Swapping residues in a nanobody against a bacterial nucleotidyltransferase domain

Our target was a bacterial polymerase beta nucleotidyltransferase domain-containing protein: MEEENMKQIEEICKKYGIALCYIFGSRKEEGKALLEGNHIEQTDVESDIDFAVLFTKPPENSLEVYASLSLDLEEIVSPFKPDLLFLHEVDHLIQLEAIKGINIFSVNEKYREAHEEKVMMFASDELEIFKLNEGEFFEAIDNGYFEFEYKADRG

Our starting binder was a 123-residue nanobody: EVQLVESGGGLVQPGGSLRLSCAASGFTFSTYTMGWFRQAPGQEREFVALISWGLGITDYSDSARGRFTISRDNAKNTVYLQMNSLKPEDTGVYFCAASTELWTSDSEEYDYWGQGTQVTVSS

This is the structural model for those sequences.
């Protein structure tokens, strides 16, 4: 079993003061397999592996941290590209998408469980407000929020 | 220049309730985890409750859990501690504290401290 990539993830998370790290989105299973050292068949689609992180302390220079952390993650997931999201910078519906993914690092499991519960609570409230604003068309029942063409480029 | 000012302490009978407030100034309140600690005479300061920056994730000491509720209002730069079902062992000086750490019950990781407010639970 290859543990080198998961050990690198842990070292990166400690280096940057990360409290929680997730992989999510359409390629989360490929991301998980890559981190576990399993073979991944190359695909014809240039897709990113989405990472979401929550820091234990707010970074003083978010742009610098974003750039350096993205480079460190790229070394692990090559030839795929990382697409990095800072959880404190995005709304709760996007945070919900991250926690639906795979948690790959946590400094404290009790905190992670409370965090996920709170995100689900806030996202549920925001979903209700969104449904009211969209009037009588409720596409959210089929996870219609994912059909917004939402992208992490905002985060 | 950083100030944390507690209020709401007082004398209350066992089983009673108090609500403590802590008004903060001189720092960016929304990026700090806020905590409540207490100290009884002759005892060391002990953790009571915290509420994280960001999503407001809370944690409590075993003695506070189920009886006390911490909350925050970032628009007013204020943290609160609602204390219900008070017991004589809750008597002490209650301190508000602020930390940049996301989640910590270790008093040494808190950067700023208030002067404290006295809570006395006595029949």
């Amino acid at each position: 079993m290859e543990e080198e990539n998961m050990k690198q993830i842990e070292e990166i998370c400690k280096k940057y003061g990360i409290a929680l790290c997730y992989i999510f989105g359409s390629r989360k299973e490929e991301g998980k397999a890559l981190l576990e050292g399993n073979h991944i068949e190359q695909t014809d689609v240039e897709s990113d592996i989405d990472f979401a992180v929550l820091f234990t302390k707010p970074p003083e220079n978010s742009l610098e941290v974003y750039a350096s952390l993205s480079l460190d993650l790229e070394e692990i997931v090559s030839p795929f590209k990382p697409d990095l999201l800072f959880l404190h910078e995005v709304d709760h519906l996007i945070q919900l998408e991250a926690i639906k993914g795979i948690n790959i690092f946590s400094v404290n499991e009790k905190y992670r469980e409370a965090h996920e519960e709170k995100v689900m609570m806030f996202a549920s409230d925001e979903l209700e407000i969104f449904k009211l604003n969209e009037g009588e068309f409720f596409e959210a029942i089929d996870n219609g929020y994912f059909e917004f063409e939402y992208k992490a480029d905002r985060g | 220049e950083v100030q944390l000012v507690e209020s709401g302490g007082g004398l209350v009978q066992p089983g009673g309730s108090l609500r403590l407030s802590c008004a903060a100034s001189g720092f960016t309140f929304s990026t700090y985890t806020m905590g409540w600690f207490r100290q009884a005479p002759g005892q060391e300061r002990e953790f009571v409750a915290l509420i994280s920056w960001g999503l407001g994730i809370t944690d409590y000491s075993d003695s506070a859990r189920g009886r006390f509720t911490i909350s925050r209002d970032n628009a007013k730069n204020t943290v609160y501690l609602q204390m219900n079902s008070l017991k004589p062992e809750d008597t002490g000086v209650y301190f508000c504290a602020a930390s940049t750490e996301l989640w910590t019950s270790d008093s040494e990781e808190y950067d700023y401290w208030g002067q404290g407010t006295q809570v006395t639970v006595s029949s």

Let's look at the site, numbering each chain sequentially rather than by an antibody scheme. The nanobody's CDR2 lay against a target helix bearing Y111, A114, H115, K118 and F122. Its CDR3 also reached Y111, and both CDRs met a target loop containing T56, K57 and P58. Every structure and binding outcome here was computed, and none was measured at the bench.

We began with L55Y, in CDR2, where the leucine rested against target H115, K118 and F122. Predicted binding strength seemed far lower than for the starting design. The variant had no reliable placement, so we can only suspect that a larger, more polar side chain suited that helix poorly.

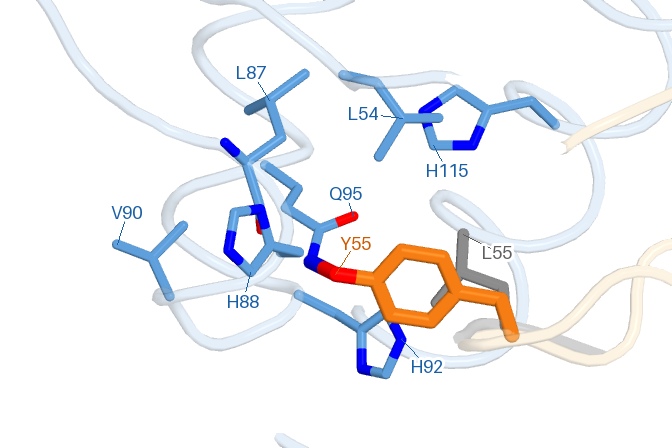
L55Y near target H88, H92 and H115, with the old side chain gray, the new one orange and target residues blue. Throughout, dashed lines are the polar contacts of just the one model drawn; the discussion ignores those that don't recur across predictions.

Trial 2 was W103Y, in CDR3, where the tryptophan leaned on target Y111. In the prediction, this appeared to compromise binding. No dependable pose emerged, but tyrosine may have offered too little ring surface.

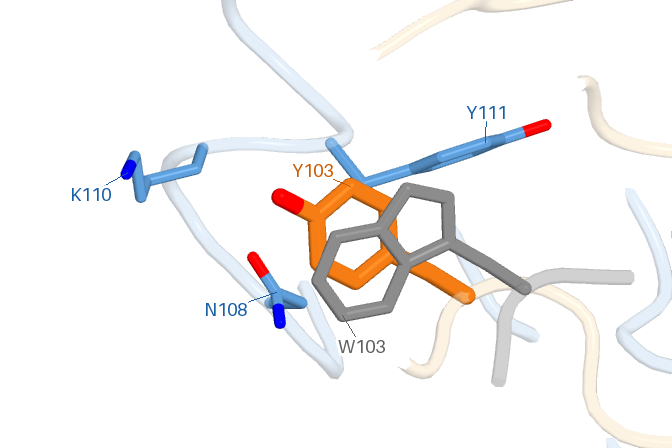
W103Y beside target N108, K110 and Y111.

Next came S52L, at a CDR2 serine that just grazed target Y111. The variant was predicted to bind much worse. Its position on the target was uncertain; perhaps leucine needed room that wasn't there.

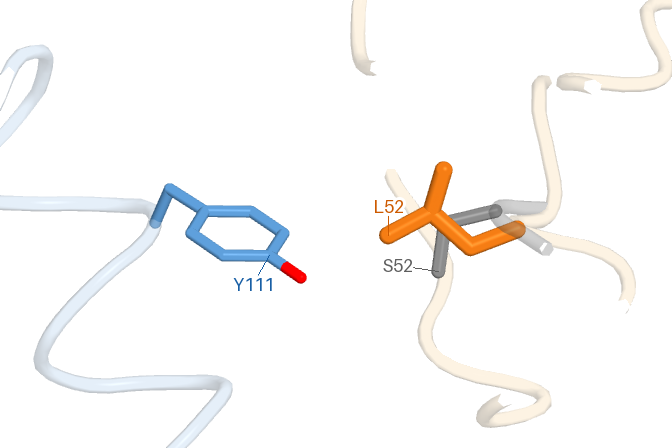
S52L laid onto the earlier pose, beside target Y111.

Trial 4, L102W, replaced a CDR3 leucine that nestled against target L54, T56 and Y111 and shared a backbone hydrogen bond with T56. By the calculation, it probably impaired binding severely. There was no trustworthy complex to inspect, though tryptophan was plausibly too bulky for that spot.

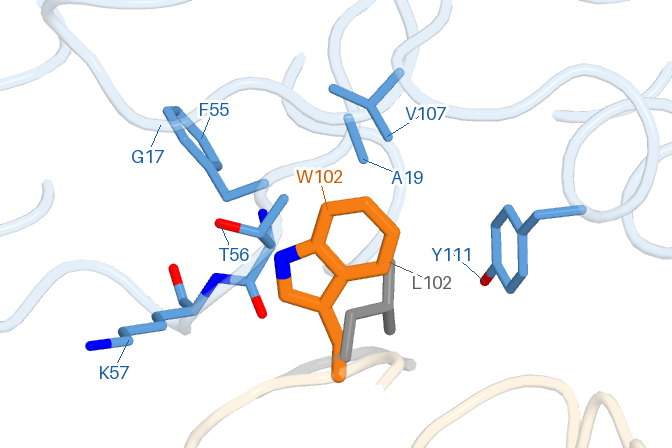
L102W laid onto the earlier pose, near target A19, T56 and Y111.

Then came W53L, at a CDR2 tryptophan lying against target K57 and P58. Following this swap, the binder was expected to bind more weakly. The pose was unresolved, but leucine may have covered that loop less well than a broad ring. The starting design remained the best design so far.

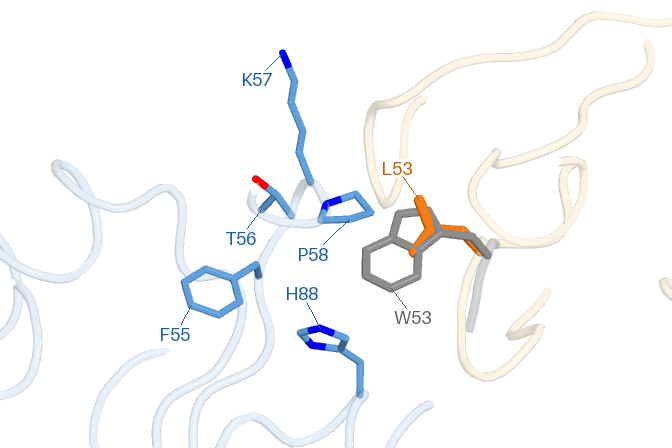
W53L laid onto the earlier pose, near target K57, P58 and H88.

Trial 6 was T100R, in CDR3, where the threonine only brushed target T56, K57 and P58. So here's the deal with this variant: it was predicted to bind better. The arginine hydrogen-bonded to the backbone of target P58, and binder W53 picked up a contact with target H88. Arginine's length likely let it reach a backbone oxygen that threonine could not. T100R was carried forward into the trials that followed.

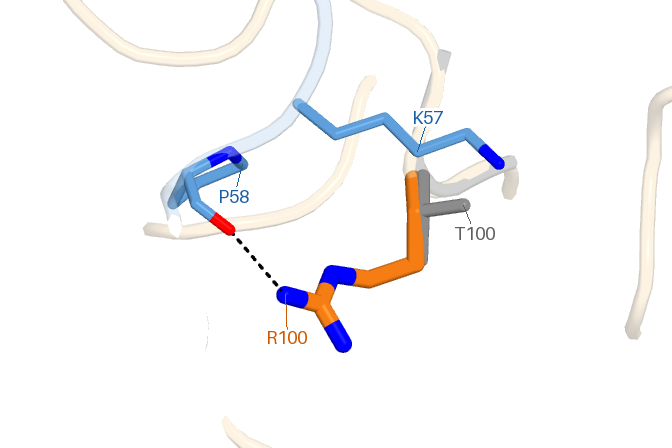
T100R beside target K57 and P58.

Trial 7 repeated L55Y on this new background, where the leucine still touched target H115, K118 and F122. Modelled binding seemed weaker than for the best design so far. The tyrosine kept those neighbors, added target H92 and V119, and hydrogen-bonded to target H92 and Q95. Meanwhile, binder R100 lost its bond to target P58. Accommodating the ring may have shifted the binder, so that local gains came at a cost elsewhere.

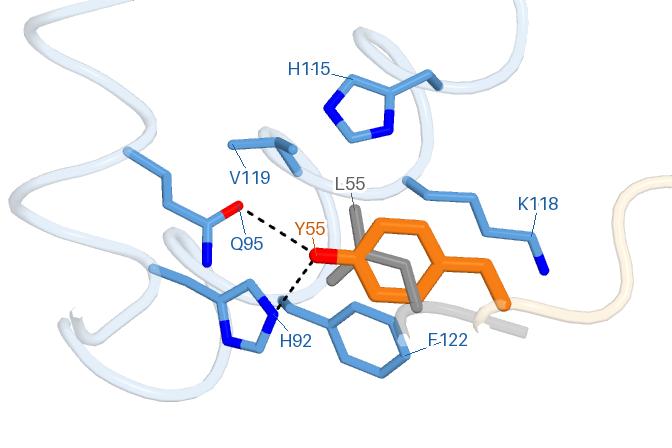
L55Y among target H92, Q95, H115, K118, V119 and F122.

W103Y also returned, again replacing the tryptophan against target Y111. As computed, it appeared to compromise binding. The tyrosine still touched Y111, so the contacts alone didn't explain the drop, although its smaller ring would fit both results.

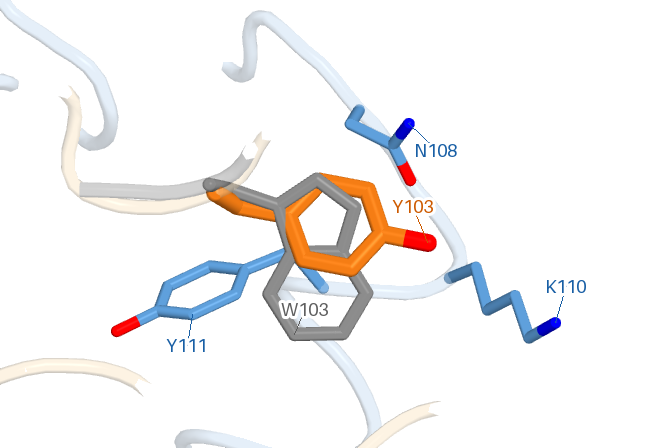
W103Y with target N108, K110 and Y111.

Trial 9 was L102N, at the leucine seated among target L54, T56 and Y111. This variant bound far worse in the prediction and settled into no convincing pose. Asparagine is close to leucine in size but polar, which suggested that nonpolar character mattered here as well as fit.

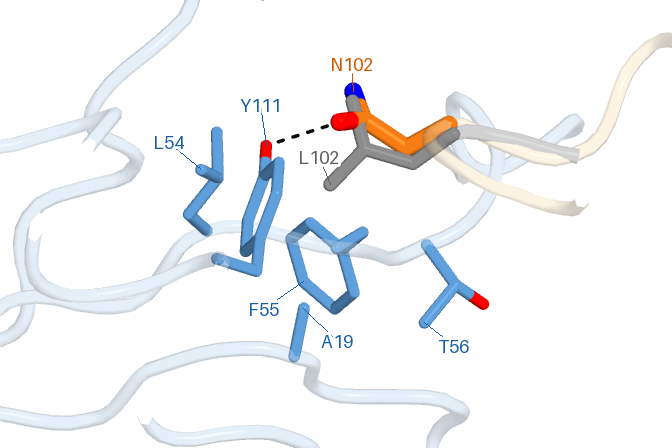
L102N near target L54, T56 and Y111.

With L55D, we were back at the leucine facing target H115, K118 and F122. The swap probably impaired binding badly, going by the modelling. The aspartate hydrogen-bonded to target Y111 and made a backbone-mediated bond with K118, but the leucine's packing was gone. Binder W53 traded target H88 for T56, and binder D59 and R65 both lost touch with target K110, breaking the D59 salt bridge. A short, charged side chain apparently could not replace the hydrophobic contact.

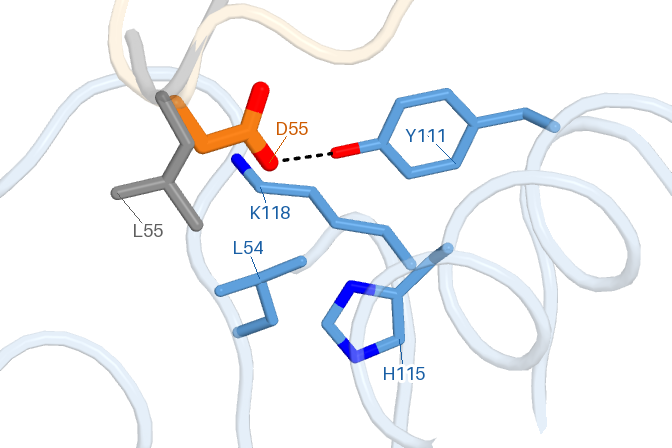
L55D with the old binder laid onto the new pose, near target Y111, H115 and K118.

Trial 11, D59R, reversed the charge of the CDR2 aspartate paired with target K110. Afterward, the binder was predicted to hold the target more weakly. The arginine found no lasting partner, and framework R65 was no longer near that lysine. Losing the salt bridge presumably outweighed any relief from separating those two positive charges.

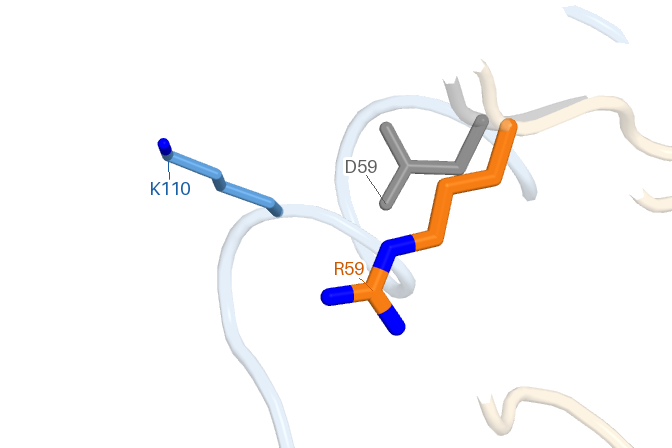
D59R beside target K110.

Next was G56F, at a CDR2 glycine in faint contact with target K118. Here's how that one went: computed binding was far worse. No clear binding arrangement emerged. The ring may have crowded the interface, or the loop may have needed glycine's flexibility.

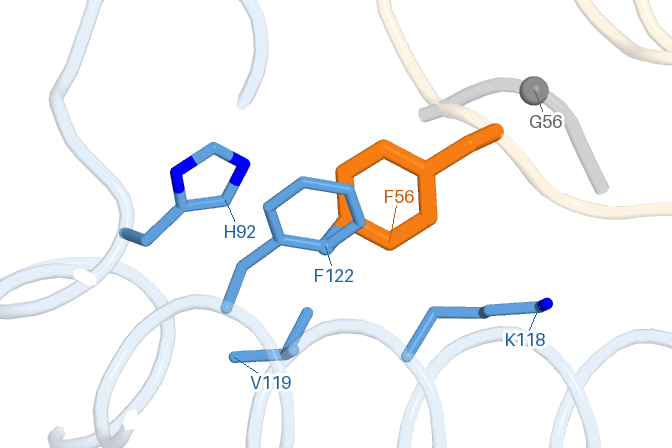
G56F near target H92, K118, V119 and F122.

Trial 13 was L102D, again at the leucine touching target L54, T56 and Y111. Predicted binding strength seemed far below that of the best design so far. The variant could not be placed with confidence. Burying a charge is costly, and together with tryptophan and asparagine, this pointed to a need for a medium-sized hydrophobic residue.

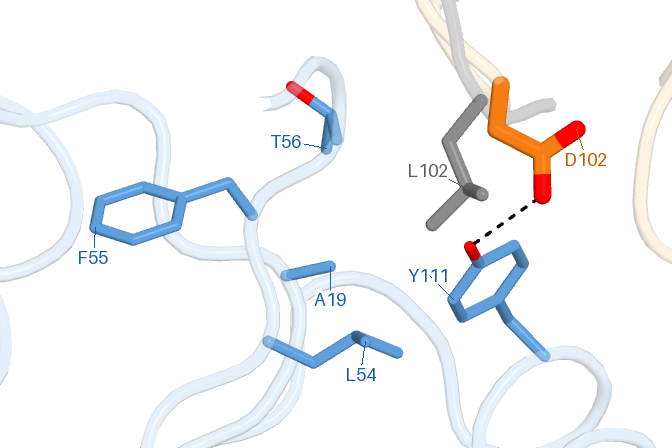
L102D near target L54, T56 and Y111.

Trial 14 was G54F, at a CDR2 glycine with no consistent target contact. In the calculation, it appeared to boost binding. The new ring settled against target L54, L87, H88 and H115, probably filling an unused hollow where leucines offered nonpolar surface and histidines offered rings. That made T100R+G54F the best design so far.

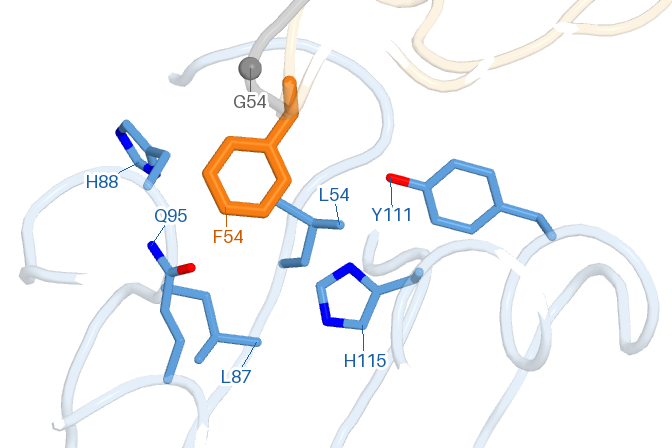
G54F among target L54, L87, H88 and H115.

On that design came L55E, replacing the leucine against target H115, K118 and F122. The variant was modelled as binding much worse. Glutamate hydrogen-bonded to H115 and kept contact with K118, adding a backbone-mediated bond there, but no longer packed against H115 or F122. Binder F54 lost target H115 too, while gaining a backbone-mediated bond with target Y111, and binder T31 met target P58. As with aspartate, new polar bonds seemed a poor exchange for hydrophobic packing.

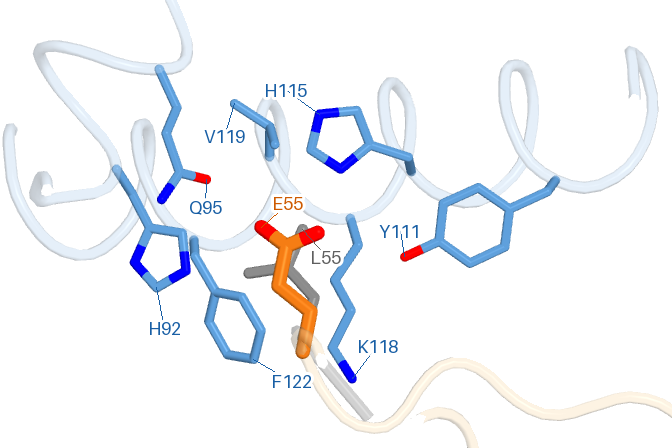
L55E near target Y111, H115, K118 and F122.

The best design overall was therefore T100R+G54F. It was predicted to bind far better than the start, with moderate confidence in its modelled interface.

Here is its sequence: EVQLVESGGGLVQPGGSLRLSCAASGFTFSTYTMGWFRQAPGQEREFVALISWFLGITDYSDSARGRFTISRDNAKNTVYLQMNSLKPEDTGVYFCAASRELWTSDSEEYDYWGQGTQVTVSS

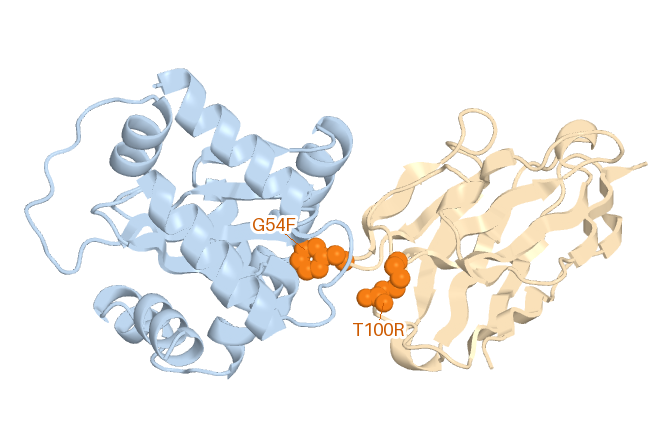
The whole final complex, with the target pale blue, the binder pale orange and the G54F and T100R side chains as orange spheres.

So what did this target want from a binder? The predictions favored a hydrophobic center, with leucine at binder position 55 against the target helix, alongside binder I57, and leucine at 102 between target L54, T56 and Y111. They favored phenylalanine at binder position 54, reaching target L87 and H88, and broad tryptophan rings at 53 and 103. Around that center, they favored arginine at 100 to reach the target's P58 backbone and an acid at 59 for target K110. Binder E101 also paired with target K57, though neither it nor I57 was varied.

The predictions argued against acids or tyrosine at binder position 55, polar or oversized residues at 102, smaller replacements for either tryptophan, and a positive charge at 59. Added bulk was disfavored at 52 and 56, which already skimmed the target, and paid off at 54, where there seemed to be space to fill.